# Side-chain replacements in a nanobody against a bacterial acylphosphatase

The target was a bacterial acylphosphatase with this sequence: MMRLEAKIKGVVQGVGYRFYTVRKAREYGLVGYVKNLPNGNVLVVAEGEKGLLEDFLNDLRIGPYGAHVSGVEVNWSERTEGFKDFTVAF

The starting binder was a nanobody (VHH) with this sequence: QVQLVESGGGMVQPGGSLRLSCAASGFTFSELVMAWVRRAPGKGPEWVSTILGSGSTTYYADSVKGRFTISRDNAKNTLYLQMNSLKPEDTALYYCARHARGANPFSPSGYKYWGQGTQVTVSS

Co-folded model of the target and the binder:
Amino acid sequence: MMRLEAKIKGVVQGVGYRFYTVRKAREYGLVGYVKNLPNGNVLVVAEGEKGLLEDFLNDLRIGPYGAHVSGVEVNWSERTEGFKDFTVAF
Amino acid sequence: QVQLVESGGGMVQPGGSLRLSCAASGFTFSELVMAWVRRAPGKGPEWVSTILGSGSTTYYADSVKGRFTISRDNAKNTLYLQMNSLKPEDTALYYCARHARGANPFSPSGYKYWGQGTQVTVSS
Repeated sequence: MMRLEAKIKGVVQGVGYRFYTVRKAREYGLVGYVKNLPNGNVLVVAEGEKGLLEDFLNDLRIGPYGAHVSGVEVNWSERTEGFKDFTVAF
Repeated sequence: QVQLVESGGGMVQPGGSLRLSCAASGFTFSELVMAWVRRAPGKGPEWVSTILGSGSTTYYADSVKGRFTISRDNAKNTLYLQMNSLKPEDTALYYCARHARGANPFSPSGYKYWGQGTQVTVSS
């Protein structure tokens, strides 16, 4: 069980990025949340099996059609919060 | 309520084949990771295979790679395990299992709901 925290930079708000993120996280069986940040970035927090989190991160670097991901700041930890689902946070 | 009903088990000779099925109800099947887990006589549960929600990606225990194929039909809410080249050591009670989101999908402990199991016996 691992925790992934990713800050997504670029043209990533208002382009369906959060919907894309929820859909992908559920496919991999992950829990956590995605939210827009005031600075225009997107924060993703996900917990699950490390190999699946790595695949999820690769999908986050791509994003949906219409998004432009210019960078991703990644932090890993073994500390988990015990989320029950994957949701959009505000 | 969640229900998982396995079928398709039986007795076969070494080298034989079986196809297991699992009928799922009481949840949105297409949104969940699913697995087969088996319990051999006198042994604890052993993870066999995992399939992601869309069915696009599959994973196998080393002991069954190349012989077993997991698949799903999300339109029919059904999980399958095609077992080929069966060996005596494959003898076990086989369970269909629903992943607990966030848990390890490659371990029996990552699965919250299990069926009653279907018996597979491989012997001469």

The site comprised the target's helical residues R23, R26, E27, Y28, L52 and D55, strand residue V31, and loop residues M1, G29, L30, E49 and D85. Numbering runs sequentially along each chain and follows no antibody scheme; CDR1, CDR2 and CDR3 are the nanobody's binding loops. All structures and effects on binding came from computational prediction, and none was measured.

Each round made one or two replacements in the best binder so far, called the reference, and was judged against it. The starting design was the first reference.

## 1. Y59L

Y59L sent computed binding sharply down. The binder's Y59 had only grazed target L52 and D55, and the leucine variant could not be placed reliably on the target. Such light contacts did not explain so large a loss, and tyrosine was kept.

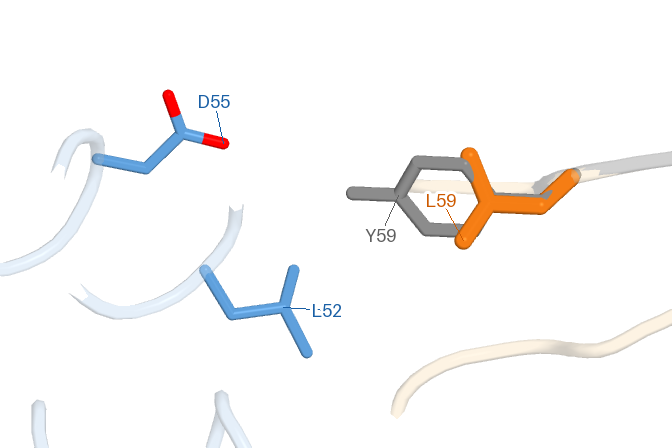
Y59L laid onto the reference pose, with the old side chain in gray, the new one in orange, and target L52 and D55 in blue. In every panel, a dashed line is a polar contact in that particular model; the text counts only contacts that most of the models share.

## 2. F106T

With F106T, computed binding went far down. The CDR3 phenylalanine had rested against target E49, whereas the variant had no dependable pose. Threonine is short and polar, and probably could not cover the surface that the ring had covered.

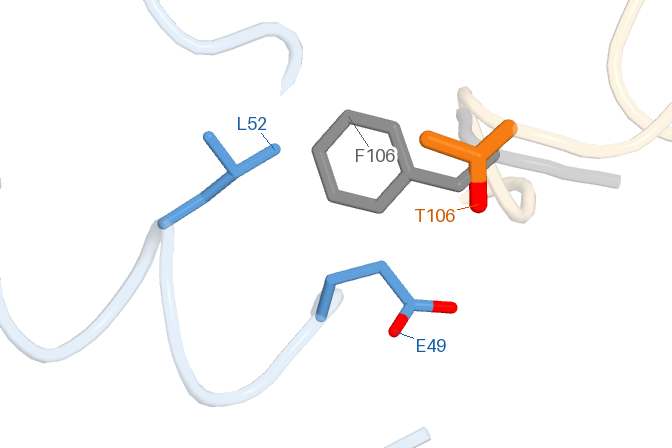
F106T beside target E49 and L52.

## 3. G53H+F106N

G53H+F106N lowered computed binding greatly. Binder G53 in CDR2 had brushed target E27, and F106 had lain against target E49; afterward, the placement was uncertain. Histidine may have crowded the helix, and asparagine lacks the broad face of phenylalanine, but the two effects were not separated.

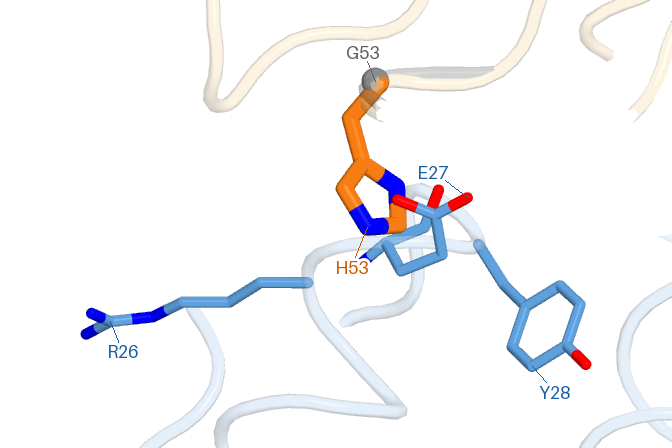
G53H laid onto the reference pose, with target R26, E27 and Y28.

## 4. S54D+G102M

Computed binding went down steeply with S54D+G102M. Binder S54 had hydrogen-bonded to target E27, and binder G102 had made a backbone-to-backbone hydrogen bond with target G29. No convincing complex was predicted for the variant. Aspartate could have been repelled by E27, and methionine could have obstructed the close approach of the backbones; either might have sufficed.

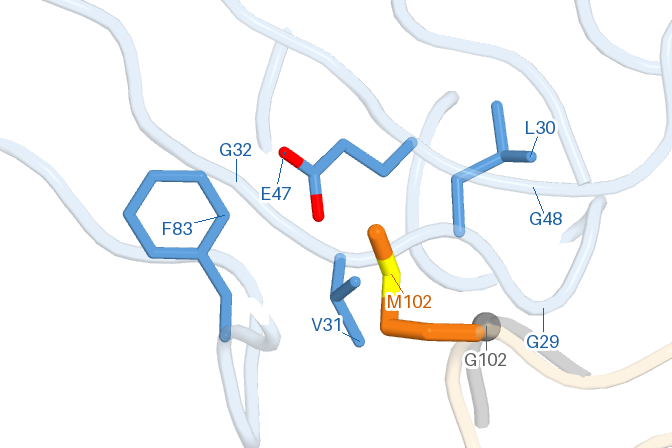
G102M laid onto the reference pose, with target G29, L30, V31, G32, E47, G48 and F83.

## 5. L32Y

L32Y sent computed binding sharply up, and the variant became the reference. Neither residue at this CDR1 position touched the target consistently. Elsewhere, binder V33 gained packing against target Y28 and binder R101 against target G29, while S54 lost a hydrogen bond to target E27. The benefit therefore seemed indirect, perhaps because tyrosine supported a better arrangement of the loops.

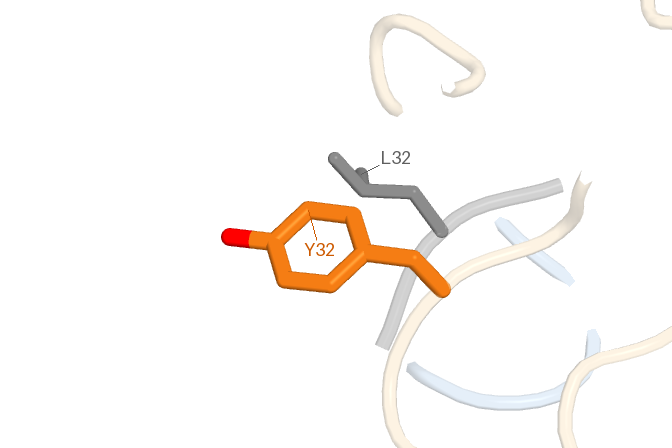
L32Y, with no target residue near enough to be drawn.

## 6. Y59A

After Y59A, computed binding fell far below that of the new reference. Binder Y59 had by now been resting on target L52, and the alanine variant had no trustworthy pose. Shortening the side chain presumably removed that contact, although an effect on the nanobody's own structure was also possible.

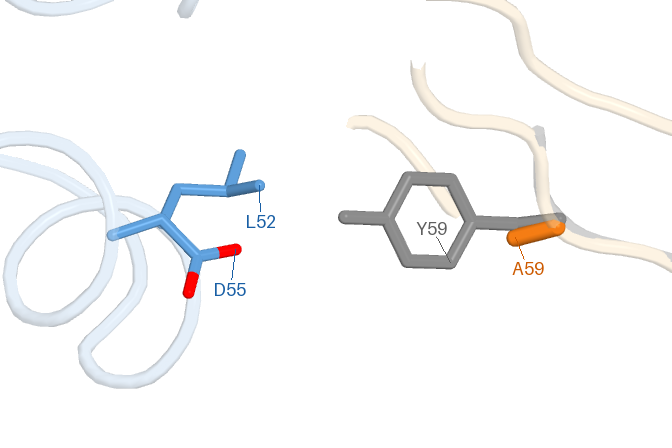
Y59A laid onto the reference pose, with target L52 and D55.

## 7. S30I+R101L

S30I+R101L took computed binding a long way down. Binder S30 had merely skimmed target E27. R101 in CDR3 had done much more, packing against target R26 and G29 and forming a salt bridge with target D85, despite the nearby positive charge of R26. The variant's placement was unresolved. Leucine cannot make that salt bridge, a plausible cause, though S30I may have contributed.

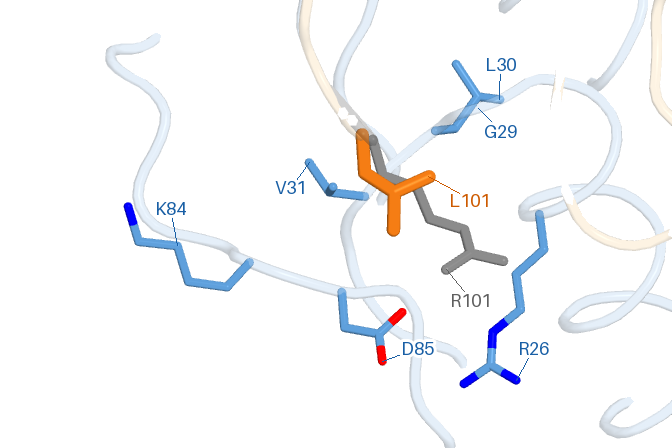
R101L with target R26, G29, L30, V31, K84 and D85.

## 8. E31D+R101F

Computed binding dropped heavily with E31D+R101F. Binder E31 had packed against target R26 and formed a salt bridge with it, while R101 had paired with target D85. No reliable pose remained. Aspartate keeps the charge but shortens the reach, and phenylalanine is uncharged, so both pairings may have suffered.

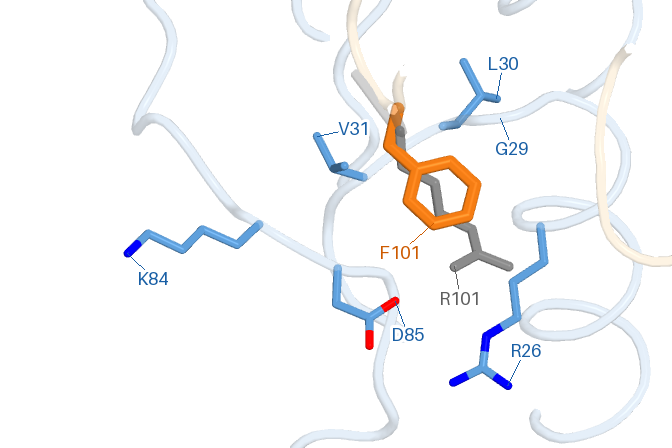
R101F from the paired replacement, with target R26, G29, L30, V31, K84 and D85.

## 9. R101F

R101F alone also drove computed binding far down. Arginine's contacts with target R26, G29 and D85 gave way to an uncertain pose. This replacement was thus enough for a large loss without E31D, suggesting that hydrophobic bulk was a poor substitute for a flexible, positive side chain reaching D85.

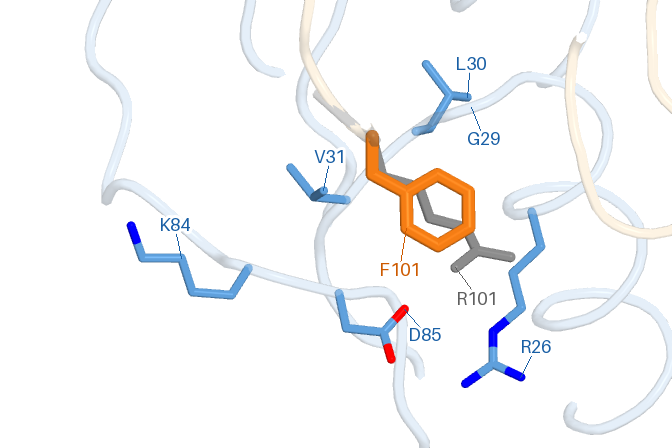
R101F alone, with target R26, G29, L30, V31, K84 and D85.

## 10. S30K+L52M

With S30K+L52M, computed binding went down sharply. The binder's L52 in CDR2 had nestled against target Y28 and the target's own L52, while S30 had lain at the edge of target E27. The variant could not be positioned with confidence. Unbranched methionine may have fitted the hydrophobic patch poorly, but its effect was not separated from that of lysine.

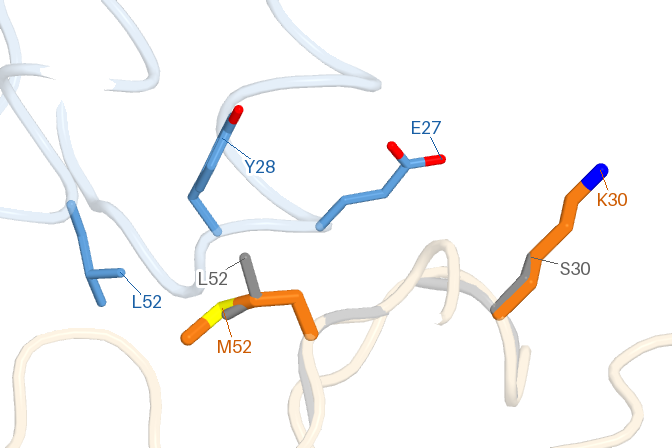
S30K+L52M laid onto the reference pose, with target E27, Y28 and L52.

## 11. E31D+V33Q

E31D+V33Q brought a large fall in computed binding. In CDR1, E31 had paired with target R26 and V33 had leaned on target Y28; the variant gave no dependable complex. A longer, polar glutamine may have suited the aromatic ring less well than compact valine, although E31D could have shared the responsibility.

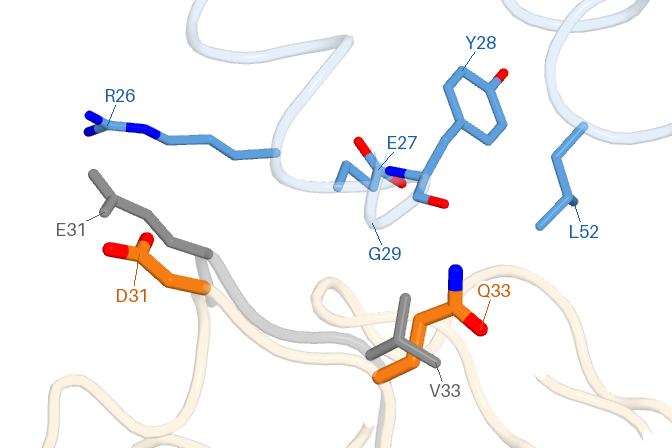
E31D+V33Q with target R26, E27, Y28, G29 and L52.

## 12. P105E

Computed binding went far down after P105E. The CDR3 proline had sat against target E49, and the variant's pose was unreliable. Glutamate would bring two negative charges together and remove proline's restraint on the loop, either of which could account for the loss.

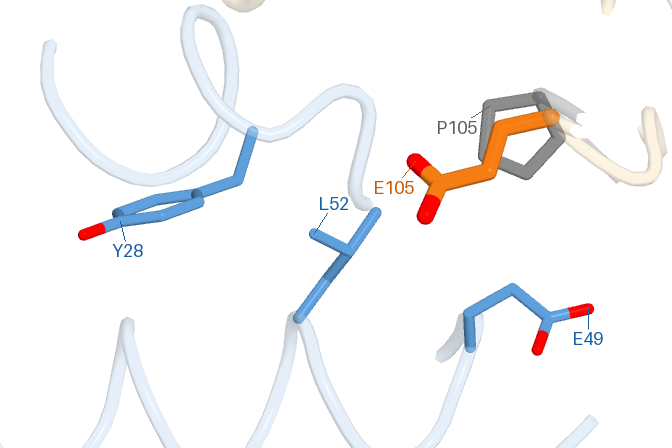
P105E laid onto the reference pose, with target Y28, E49 and L52.

## 13. Y59R+K112A

With Y59R+K112A, computed binding went up, and both replacements joined L32Y in the reference. Binder Y59 had packed against target L52, yet R59 made no persistent target contact, and neither did lysine or alanine at CDR3 position 112. The contacts did not explain the gain, and neither replacement could be credited alone. Despite the losses with leucine and alanine, position 59 did not require tyrosine in this combination.

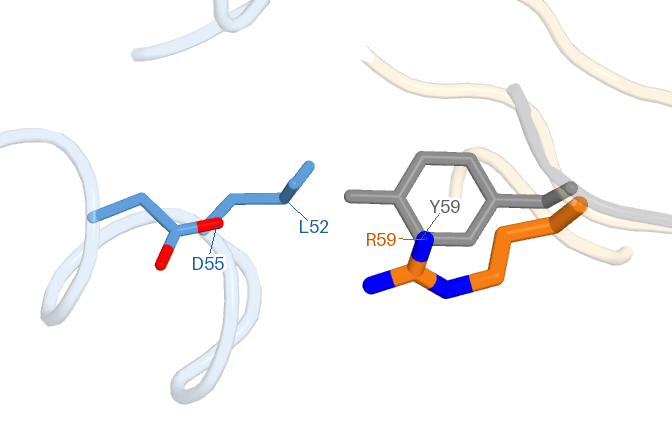
Y59R with target L52 and D55.

## 14. E31L+L52V

E31L+L52V moved computed binding up, and the pair was carried forward. Binder position 31 gave up its salt bridge to target R26, with leucine only brushing target R23, R26 and E27. Binder V52 kept the packing against target Y28 and L52, and binder T57 gained packing against target L52 and a hydrogen bond to target D55. The smaller valine may have let CDR2 settle closer, but the replacements were not tested separately.

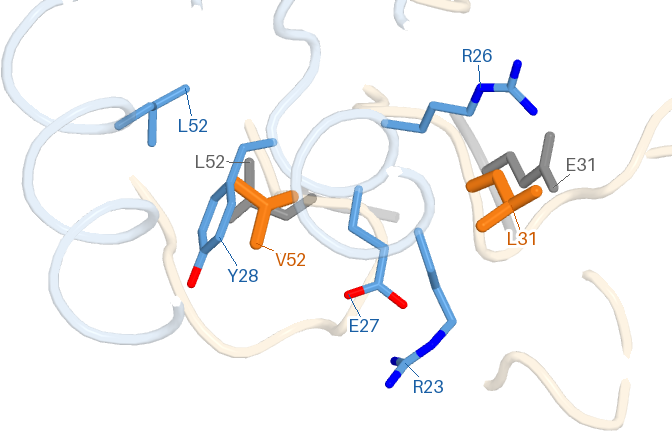
E31L+L52V with target R23, R26, E27, Y28 and L52.

## 15. S54H+A103I

Computed binding went down with S54H+A103I, leaving the reference unchanged. Where binder S54 had grazed target E27, histidine hydrogen-bonded to it and packed against both E27 and Y28. Binder position 103 scarcely reached target M1 before or after. R101 gained a hydrogen bond to the backbone of target R26, but T57 lost its packing against target L52. The added contacts may have come at the expense of the fit elsewhere in CDR2.

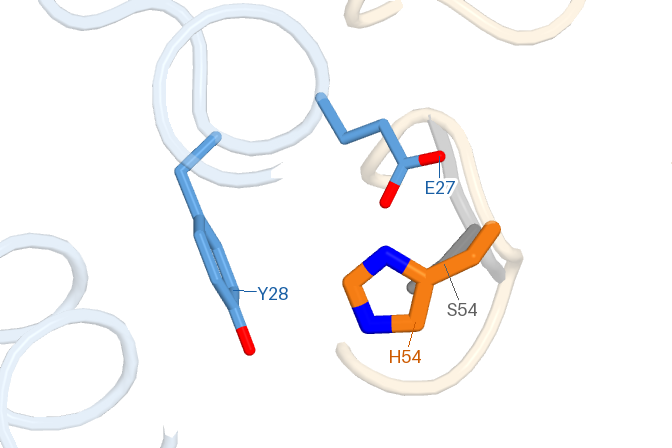
S54H with target E27 and Y28.

## 16. R101F

R101F, made in the current reference, took computed binding down and was not kept. Phenylalanine preserved the packing against target R26 and G29 and removed the like-charge encounter with R26, but lost the salt bridge to target D85. That bridge apparently outweighed the repulsion. The loss was smaller than in round 9, perhaps because the rest of the interface now held the pose better.

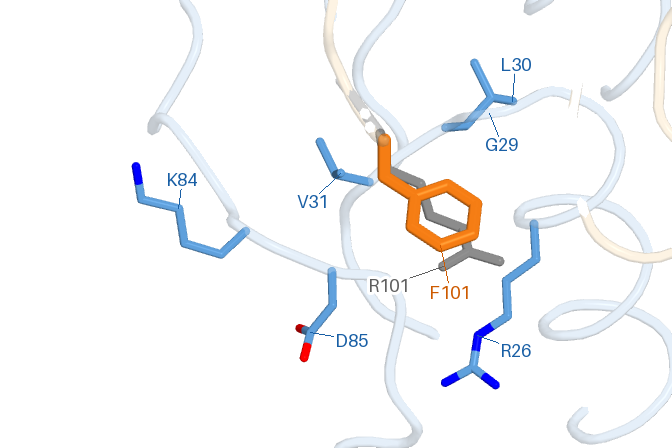
R101F with target R26, G29, L30, V31, K84 and D85.

## The resulting design and the target's preferences

The best design was the reference from round 14, carrying E31L+L32Y+L52V+Y59R+K112A. Its computed binding was far above that of the start, and its interface was predicted with confidence.

Its sequence was: QVQLVESGGGMVQPGGSLRLSCAASGFTFSLYVMAWVRRAPGKGPEWVSTIVGSGSTTRYADSVKGRFTISRDNAKNTLYLQMNSLKPEDTALYYCARHARGANPFSPSGYAYWGQGTQVTVSS

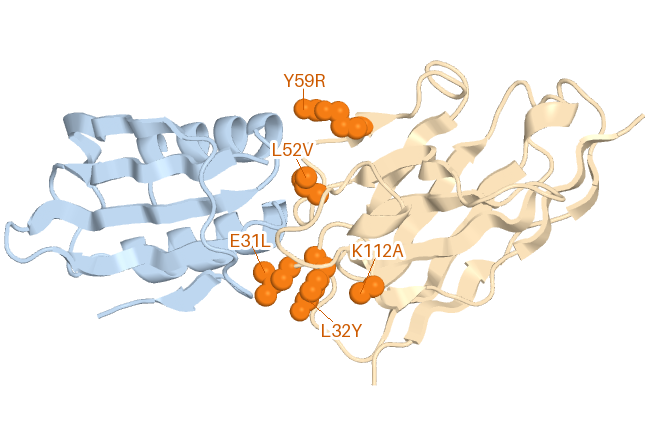
The whole final complex, with the target in pale blue, the binder in pale orange, and side chains that differ from the start as orange spheres.

On the target's helical surface, the predictions favored compact hydrophobic side chains: binder V33 against target Y28, and V52 against target Y28 and L52. Beside them, binder G53 made a backbone hydrogen bond with target E27, and T57 touched target L52 while hydrogen-bonding to D55.

In CDR3, the predictions favored arginine at 101 to reach target D85, with H99 and the small G102 against target G29. Proline at 105 and an aromatic ring at 106 covered target E49. Away from steady contact, tyrosine was preferred to leucine at binder position 32, while R59 and A112 were supported only as a pair.

The predictions argued against hydrophobic substitutes for binder R101, an acid at 105, small polar residues at 106, and leucine or alanine at 59. Less certainly, because the evidence came from paired replacements, they also disfavored larger side chains at 53, 54 and 102, glutamine at 33, and methionine at 52.